# Tuning an antibody against an XRE family regulator

The target is an XRE family transcriptional regulator from Parafrankia sp. EUN1f.

Target sequence: MMAVMASTTVRVDGTEIRRRRIWLRYPQREMAAKIGMDQGYLSRLECGRRDRVSVQMLARIEAHLGRLDEPASTPRPSIPVESS

Starting antibody Fv, numbered sequentially along each chain: VH: QVQLQQSDAELVKPGASVKISCKASGYTFTRYAMHWAKQKPEQGLEWIGYIDPKKGSTKYNEKFKGKATLTADKSSSTAYMQLNSLTSEDSAVYFCKRGHLDHWGQGTTLTVSS VL: DIQMTQSPASLSVSVGETVTITCRASENIFMGLAWYQQKQGKSPQLLVYATEELFDGVPSRFSGSGSGTQYSLKINSLQSEDFGSYYCQHFRKYPYTFGGGTRLEIK

Predicted complex (target, then binder):
């Protein structure tokens, strides 16, 4: 889908997005790819230089991080078993 | 290790109330919402709502407003669900779960019969 | 409310076969979907979240896919420990409804 055709935008708490992503040990590039967001835009959201996303993009963020308006509820990723 | 330990099965009469507990351990209780779900064999799983244990705020499935009341005690890391005005339709297994995705309690069977 | 229509309701299969279970949402859920496995008499256990993200410790023979309103859970090379019930659940908006479930039986 062409993101340029997105309609309504909403304000998001980029600090909370960053906190949840880091807590999940989710590299910024990988999360950006999974949700279909430009990594530079995700970086600007997380640092507070931007604070809006489309409602569709918010839904994709929340699929990975949980709803931002409720307490953290995302699973922790596994720690890989070390190969010797 | 995250653990959610629910209270024992209950057998109660119609019209009574019951309070099911969910004791959390192995994580910071106030950091995660506590969700509740109902399961009946023929009707599957239903989401009841959640409580924010830090603030005490709640969100309910409209179907369960008035039926269920969610509370939490931070000092004991325990969440509670009270079910009021019980009928046979309330007979089910009830689960607590940390957040909307991961750890579930073992379930509490509620039987409402005369 | 978003309705989740899960199919099939039950399925009898042999060990080693490949199984696909589907969930259809009544509106776009933007990949905010999880899959759970429930063994008889036990609580549900998370298999997949965000449509395709495998939860810790879940075997790679499980995979999720989908977008928009249509989602699938695939189990490759079914093992005997995979029998039980499977449920989807969406997280798009309140209430977080579940699919009706799929009973997976070993033939």
């Amino acid at each position: 889908m062409m993101a340029v055709m997105a309609s309504t935008t909403v304000r998001v708490d980029g600090t909370e997005i960053r906190r949840r992503r880091i807590w999940l040990r989710y590299p910024q590039r990988e999360m950006a790819a999974k949700i279909g967001m430009d990594q530079g835009y995700l970086s600007r959201l997380e640092c507070g230089r931007r604070d809006r996303v489309s409602v569709q993009m918010l839904a994709r963020i929340e699929a990975h991080l949980g709803r931002l308006d409720e307490p953290a509820s995302t699973p922790r990723p596994s720690i890989p078993v070390e190969s010797s | 290790q995250v653990q959610l330990q629910q209270s024992d099965a209950e057998l109660v009469k119609p019209g009574a109330s019951v309070k099911i507990s969910c004791k959390a351990s192995g994580y910071t209780f106030t950091r995660y919402a506590m969700h509740w779900a109902k399961q009946k064999p023929e009707q599957g799983l239903e989401w009841i709502g959640y409580i924010d244990p830090k603030k005490g705020s709640t969100k309910y499935n409209e179907k369960f407003k008035g039926k269920a009341t969610l509370t939490a005690d931070k000092s004991s890391s325990t969440a509670y669900m009270q079910l009021n005005s019980l009928t046979s339709e309330d007979s089910a297994v009830y689960f607590c779960k940390r957040g909307h995705l991961d750890h579930w309690g073992q379930g509490t069977t509620l039987t409402v019969s005369s | 409310d978003i309705q989740m229509t899960q199919s099939p309701a039950s399925l009898s299969v042999s060990v080693g076969e490949t199984v696909t279970i589907t969930c259809r949402a009544s509106e776009n859920i933007f990949m905010g979907l999880a899959w759970y496995q429930q063994k008889q008499g036990k609580s549900p256990q998370l298999l997949v979240y965000a449509t395709e993200e495998l939860f810790d410790g879940v075997p790679s023979r499980f995979s999720g896919s989908g977008s928009g309103t249509q989602y699938s859970l695939k189990i490759n090379s079914l093992q005997s420990e995979d029998f039980g019930s499977y449920y989807c659940q969406h997280f798009r908006k309140y209430p977080y409804t579940f699919g009706g479930g799929t009973r997976l039986e070993i033939k």

All structures and outcomes here come from computation, not from experiment.

## Step 1: Light-chain F55R and F91Y

When you put light-chain F55R and F91Y into the binder, predicted affinity for the target rises. In CDR-L2, F55 rests against target P75, while arginine finds no lasting partner. In CDR-L3, position 91 goes the other way: phenylalanine has no stable contact, but tyrosine meets target A63 and hydrogen-bonds to its backbone. The added hydroxyl is a plausible source of the gain, though neither change is tested alone. Both enter the baseline.

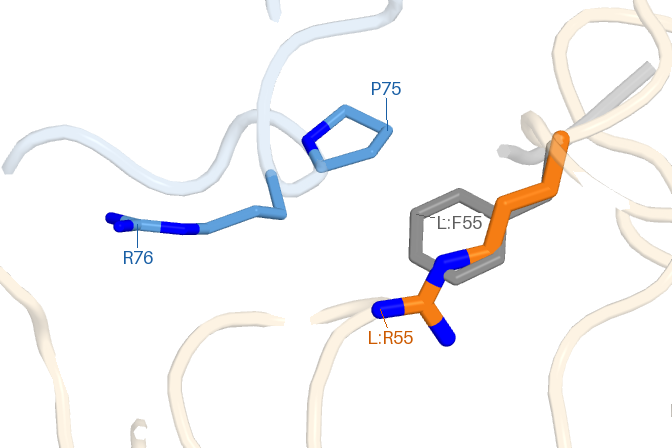
Light-chain F55R near target P75 and R76, with the old side chain gray, the new one orange and target residues blue. Throughout, dashed lines are the polar contacts of just the one model drawn; the discussion ignores those that don't recur across predictions.

## Step 2: Light-chain Y49N and E53Y

Predicted binding under light-chain Y49N and E53Y is impaired. Framework residue Y49 only grazes target A63 and H64, and asparagine just reaches A63. In CDR-L2, E53 lies against target K34 and H64 and forms a salt bridge with the lysine. Tyrosine still touches K34 but cannot pair with its charge, which may explain the drop. The baseline stays.

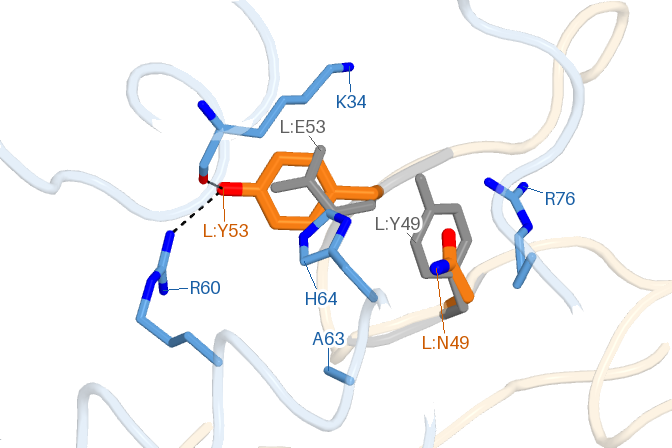
Light-chain E53Y and Y49N near target K34, A63 and H64, with the old binder laid onto the new pose.

## Step 3: Light-chain R92L

The modelled interaction of the light-chain R92L variant keeps about the strength of the baseline. This CDR-L3 arginine touches target A59 and bonds through its backbone to target R67, whose positive charge sits close to its own. Leucine keeps those contacts, removes the like charge and also reaches target E62 and A63, while light-chain Y94 gains a hydrogen bond to R67. These apparent gains bring no clear benefit, so R92 stays.

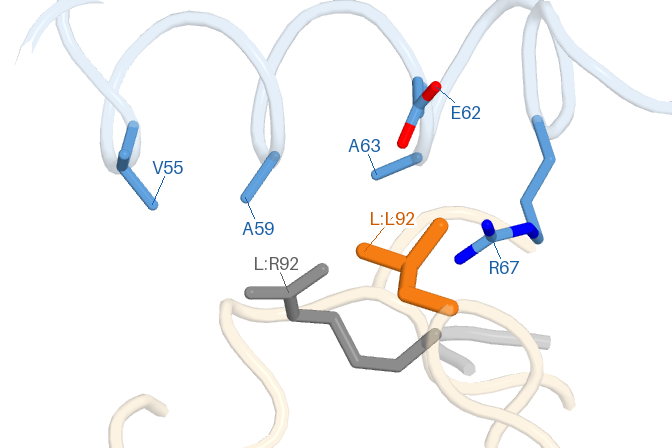
Light-chain R92L among target A59, E62, A63 and R67.

## Step 4: Heavy-chain G99D and light-chain Y94F

Should the binder carry heavy-chain G99D and light-chain Y94F, its affinity is expected to fall sharply. In the baseline, G99 of CDR-H3 brushes target S73, while Y94 of CDR-L3 leans on target R67 and hydrogen-bonds to target E70. The variant cannot be placed reliably, so its contacts are unknown. Losing the hydroxyl could hurt, as could forcing a charged side chain into a glycine's space. Neither change is kept.

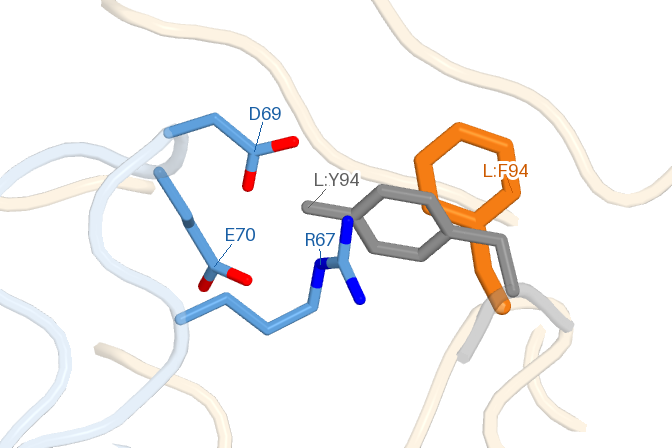
Light-chain Y94F near target R67, D69 and E70, with the variant laid onto the earlier design's pose.

## Step 5: Light-chain E53T and Y91V

With light-chain E53T and Y91V in the binder, computed affinity falls. Threonine loses the salt bridge to target K34 and only skims K34 and H64. Valine, short and lacking a hydroxyl, gives up both the packing and the backbone hydrogen bond at target A63. Either loss could account for the result, and the baseline is unchanged.

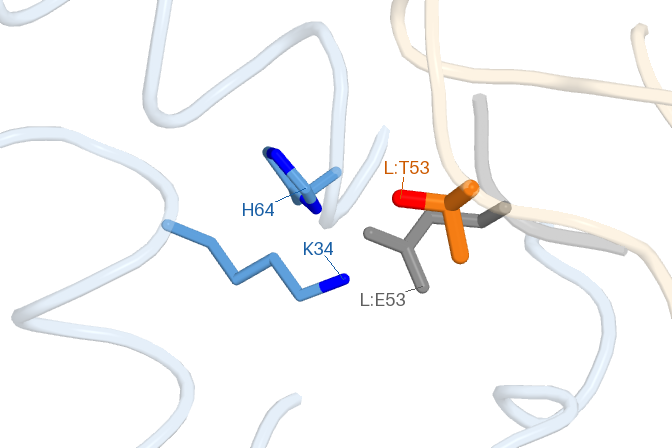
Light-chain E53T beside target K34 and H64.

## Step 6: Heavy-chain Y32P

Modelled binding under heavy-chain Y32P is improved. The CDR-H1 tyrosine sits against target W23, whereas proline makes only glancing contact with target P71 and S73. The gains appear elsewhere: heavy-chain A33 forms a backbone-to-backbone hydrogen bond with target P71, and heavy-chain H100 settles against target G66. Proline restricts backbone motion, so it may hold CDR-H1 in a shape that suits the target's loop. P32 joins the baseline.

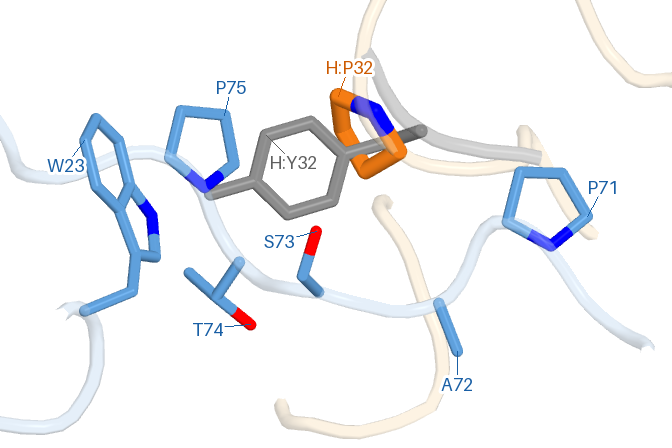
Heavy-chain Y32P with target W23 and the stretch from P71 to P75.

## Step 7: Heavy-chain R31S and L101E

The predicted interaction of the heavy-chain R31S and L101E variant gains strength over the baseline. R31 puts a positive charge near target R19; serine removes it and hydrogen-bonds to the backbone of target A72. In CDR-H3, L101 has no consistent partner, but glutamate accepts a hydrogen bond from target S73.

The pose also shifts, bringing heavy-chain P32 against target A72 and S73, and light-chain Y94 against target D69. Less repulsion and better polar pairing may both contribute. The changes are carried forward together.

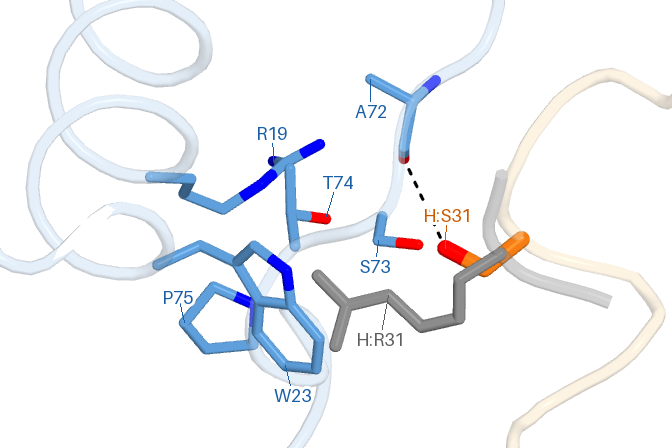
Heavy-chain R31S near target R19, W23, A72 and S73.

## Step 8: Heavy-chain A33M and light-chain Y91L

Should the binder carry heavy-chain A33M and light-chain Y91L, its predicted affinity will drop steeply. A33 fits against target E70 and P71, with a backbone bond to the latter, and Y91 bonds to the backbone of target A63. No dependable structure emerges for the variant complex. Methionine may be too large for the alanine's place, and leucine cannot supply the tyrosine's hydrogen bond. Both are dropped.

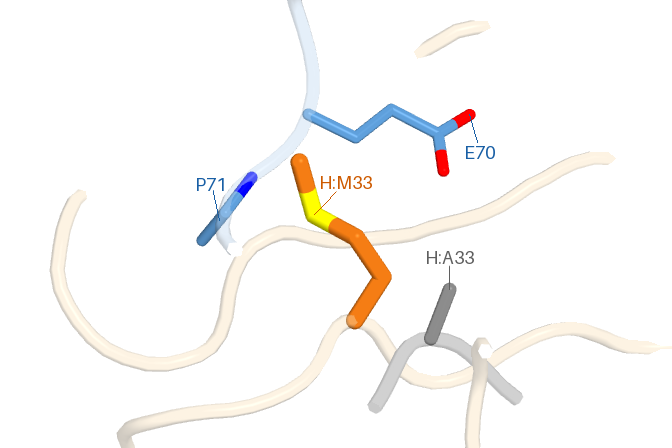
Heavy-chain A33M beside target E70 and P71.

## Step 9: Light-chain M31P

When you put light-chain M31P into the binder, predicted affinity roughly holds. The CDR-L1 methionine hardly reaches target A63, while proline nestles against target A59, R60 and A63. In exchange, light-chain F30 leaves target Q56 and A59, and light-chain Y94 loses its packing with target D69. The gains and losses seem to cancel, and M31 remains.

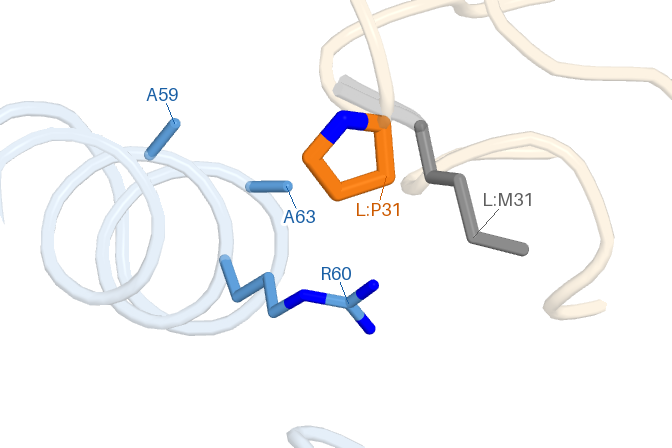
Light-chain M31P near target A59, R60 and A63.

## Step 10: Heavy-chain P32Y

Computed binding under heavy-chain P32Y is severely impaired. The restored tyrosine returns to target W23, giving up proline's contacts with target A72 and S73. Heavy-chain S31 also loses its bond to A72, and light-chain Y94 loses both its hydrogen bond and its packing at target D69. This reversal suggests that a close fit along the target's loop is worth more than an aromatic contact with W23. The baseline keeps proline.

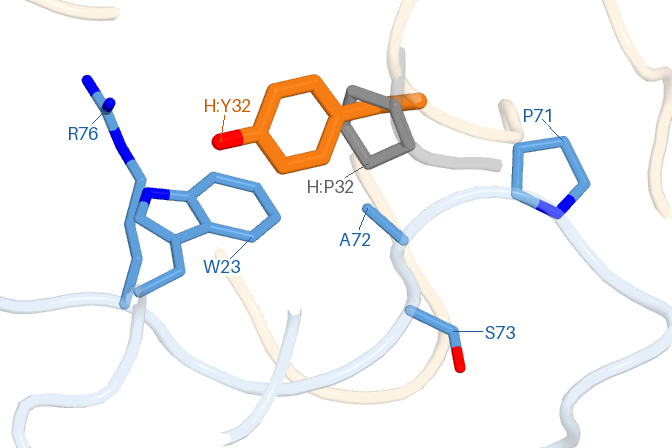
Heavy-chain P32Y with target W23, P71, A72 and S73.

## Step 11: Light-chain A50I and E53T

The modelled interaction of the light-chain A50I and E53T variant loses strength against the baseline. Isoleucine keeps alanine's contact with target H64 and adds target A63, but threonine lets go of target K34 and H64. Light-chain E52 takes over the salt bridge to K34, without rescuing the design. The substitute bridge may be a poorer one, or isoleucine may carry its own cost. Neither change is adopted.

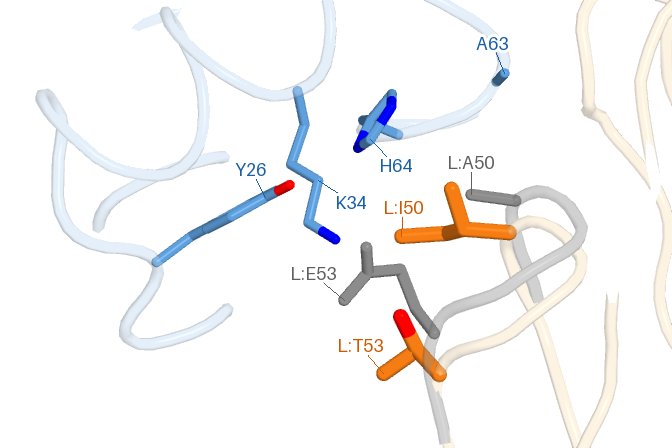
Light-chain A50I and E53T among target Y26, K34, A63 and H64.

## Step 12: Heavy-chain A33N and light-chain Y94Q

Should the binder carry heavy-chain A33N and light-chain Y94Q, its affinity is predicted to fall a long way. A33 normally sits against target E70 and P71, while Y94 lies along target R67 and D69 and hydrogen-bonds to D69. The variant's placement is too uncertain to read contacts from. As in step 8, position 33 may lack room, but losing the ring at 94 could matter as much. The baseline stands.

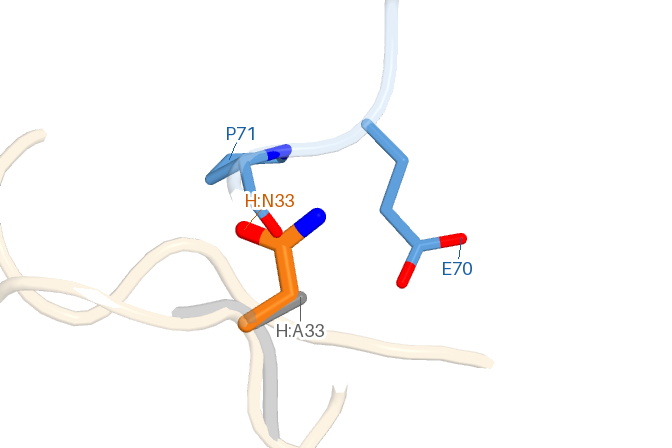
Heavy-chain A33N near target E70 and P71, with the variant laid onto the earlier design's pose.

## Step 13: Heavy-chain S31K and P32G

Put heavy-chain S31K and P32G into the binder, and computed affinity falls. Lysine loses serine's bond to the target A72 backbone and only brushes target S73. Glycine turns proline's packing into faint contact with target P71, A72 and S73. Heavy-chain E101 picks up target P75, while light-chain Y94 loses packing with target D69. A returning positive charge and a floppier loop are both plausible causes, and the pair is discarded.

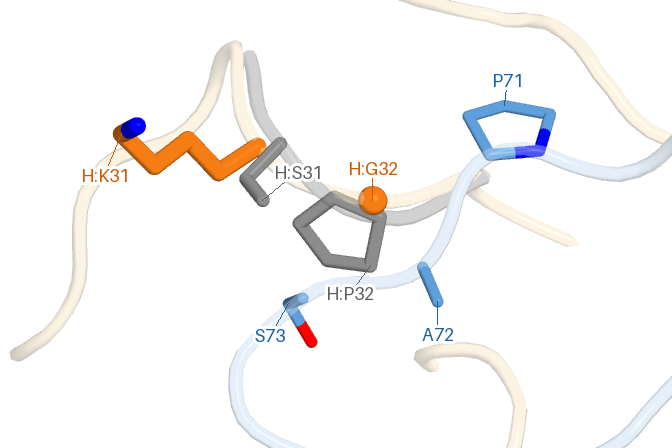
Heavy-chain S31K and P32G near target P71, A72 and S73, with the old binder laid onto the new pose.

## Step 14: Heavy-chain Y50L

Predicted binding under heavy-chain Y50L is greatly impaired. The CDR-H2 tyrosine spans target E70 and P71, but leucine reaches only E70. The effects spread: heavy-chain S31 loses its bond to target A72, heavy-chain P32 leaves target S73, and light-chain Y94 switches its hydrogen bond from target D69 to E70. The broad ring appears to help seat this whole loop, and Y50 stays.

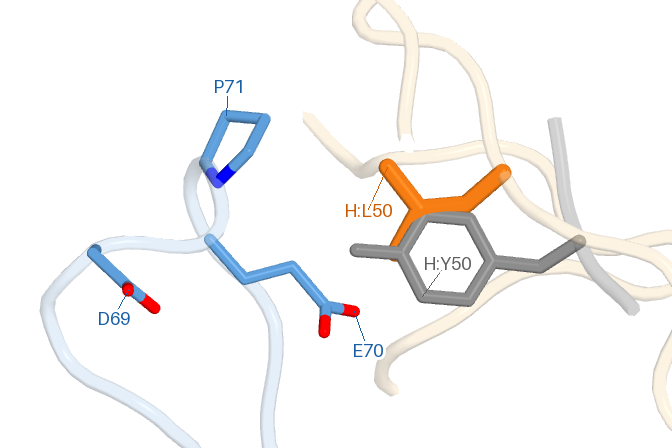
Heavy-chain Y50L beside target D69, E70 and P71.

## Step 15: Light-chain R92K

The computed interaction of the light-chain R92K variant is about as strong as the baseline's. Lysine preserves the contact with target A59 and the bond from the binder's backbone to target R67. Since arginine, leucine and lysine all fare alike, the backbone may matter more here than the side chain. R92 is retained.

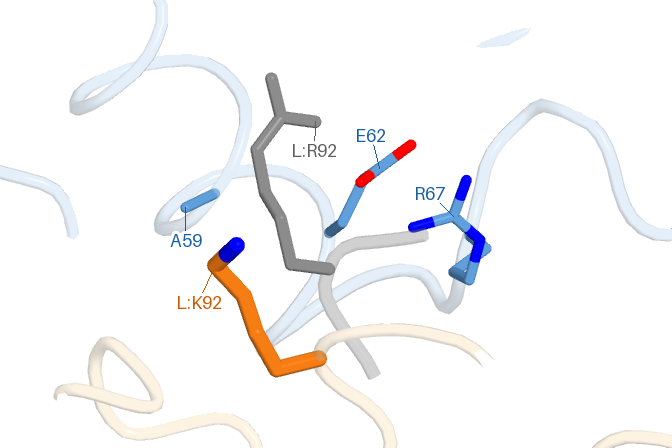
Light-chain R92K near target A59, E62 and R67.

## Step 16: Heavy-chain D52V

Should the binder carry heavy-chain D52V, its modelled affinity will fall. Aspartate and valine both touch target P71 from CDR-H2. With valine, however, heavy-chain A33 and Y50 lose their packing against that proline, and heavy-chain S31 loses its bond to target A72. The branched side chain may nudge the target's loop out of place. D52 is kept.

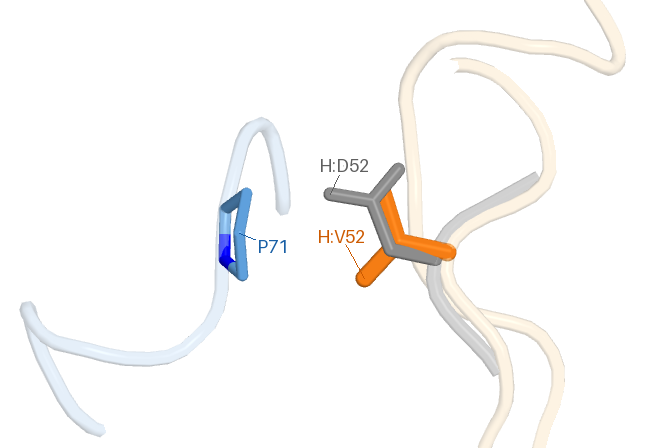
Heavy-chain D52V beside target P71, with the old binder laid onto the new pose.

## The resulting design

The best design carries light-chain F55R and F91Y with heavy-chain R31S, Y32P and L101E. Its predicted binding is far better than the starting antibody's, and its interface is modelled with moderate confidence.

Final sequence: VH: QVQLQQSDAELVKPGASVKISCKASGYTFTSPAMHWAKQKPEQGLEWIGYIDPKKGSTKYNEKFKGKATLTADKSSSTAYMQLNSLTSEDSAVYFCKRGHEDHWGQGTTLTVSS VL: DIQMTQSPASLSVSVGETVTITCRASENIFMGLAWYQQKQGKSPQLLVYATEELRDGVPSRFSGSGSGTQYSLKINSLQSEDFGSYYCQHYRKYPYTFGGGTRLEIK

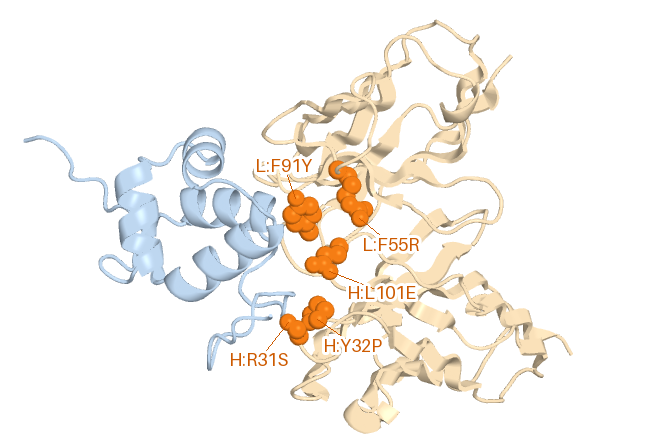
The whole final complex, with the target pale blue, the binder pale orange and side chains that differ from the start as orange spheres.

## What this target wants

The predictions favor a close fit to the target's loop from G66 to S73. On the heavy chain, that means proline at 32, tyrosine at 50 and aspartate at 52, each supported by single changes. Paired changes suggest a small residue at 33, and hydrogen-bonding side chains such as serine at 31 and glutamate at 101. Heavy-chain H35 and light-chain Y96 bond to target E70, though neither is varied.

On the light chain, the favored designs have tyrosine at 91 for the target A63 backbone, tyrosine at 94 for target R67 and D69, and glutamate at 53 for target K34, all inferred from paired changes. Light-chain positions 31 and 92 tolerate the substitutions tried.

The models argue against tyrosine at heavy-chain 32 and aliphatic replacements at heavy-chain 50 and 52, and more tentatively against bulk at heavy-chain 33 or positive charge at heavy-chain 31. Extra local packing is no guarantee of a predicted gain, especially when it costs contacts along the target's loop.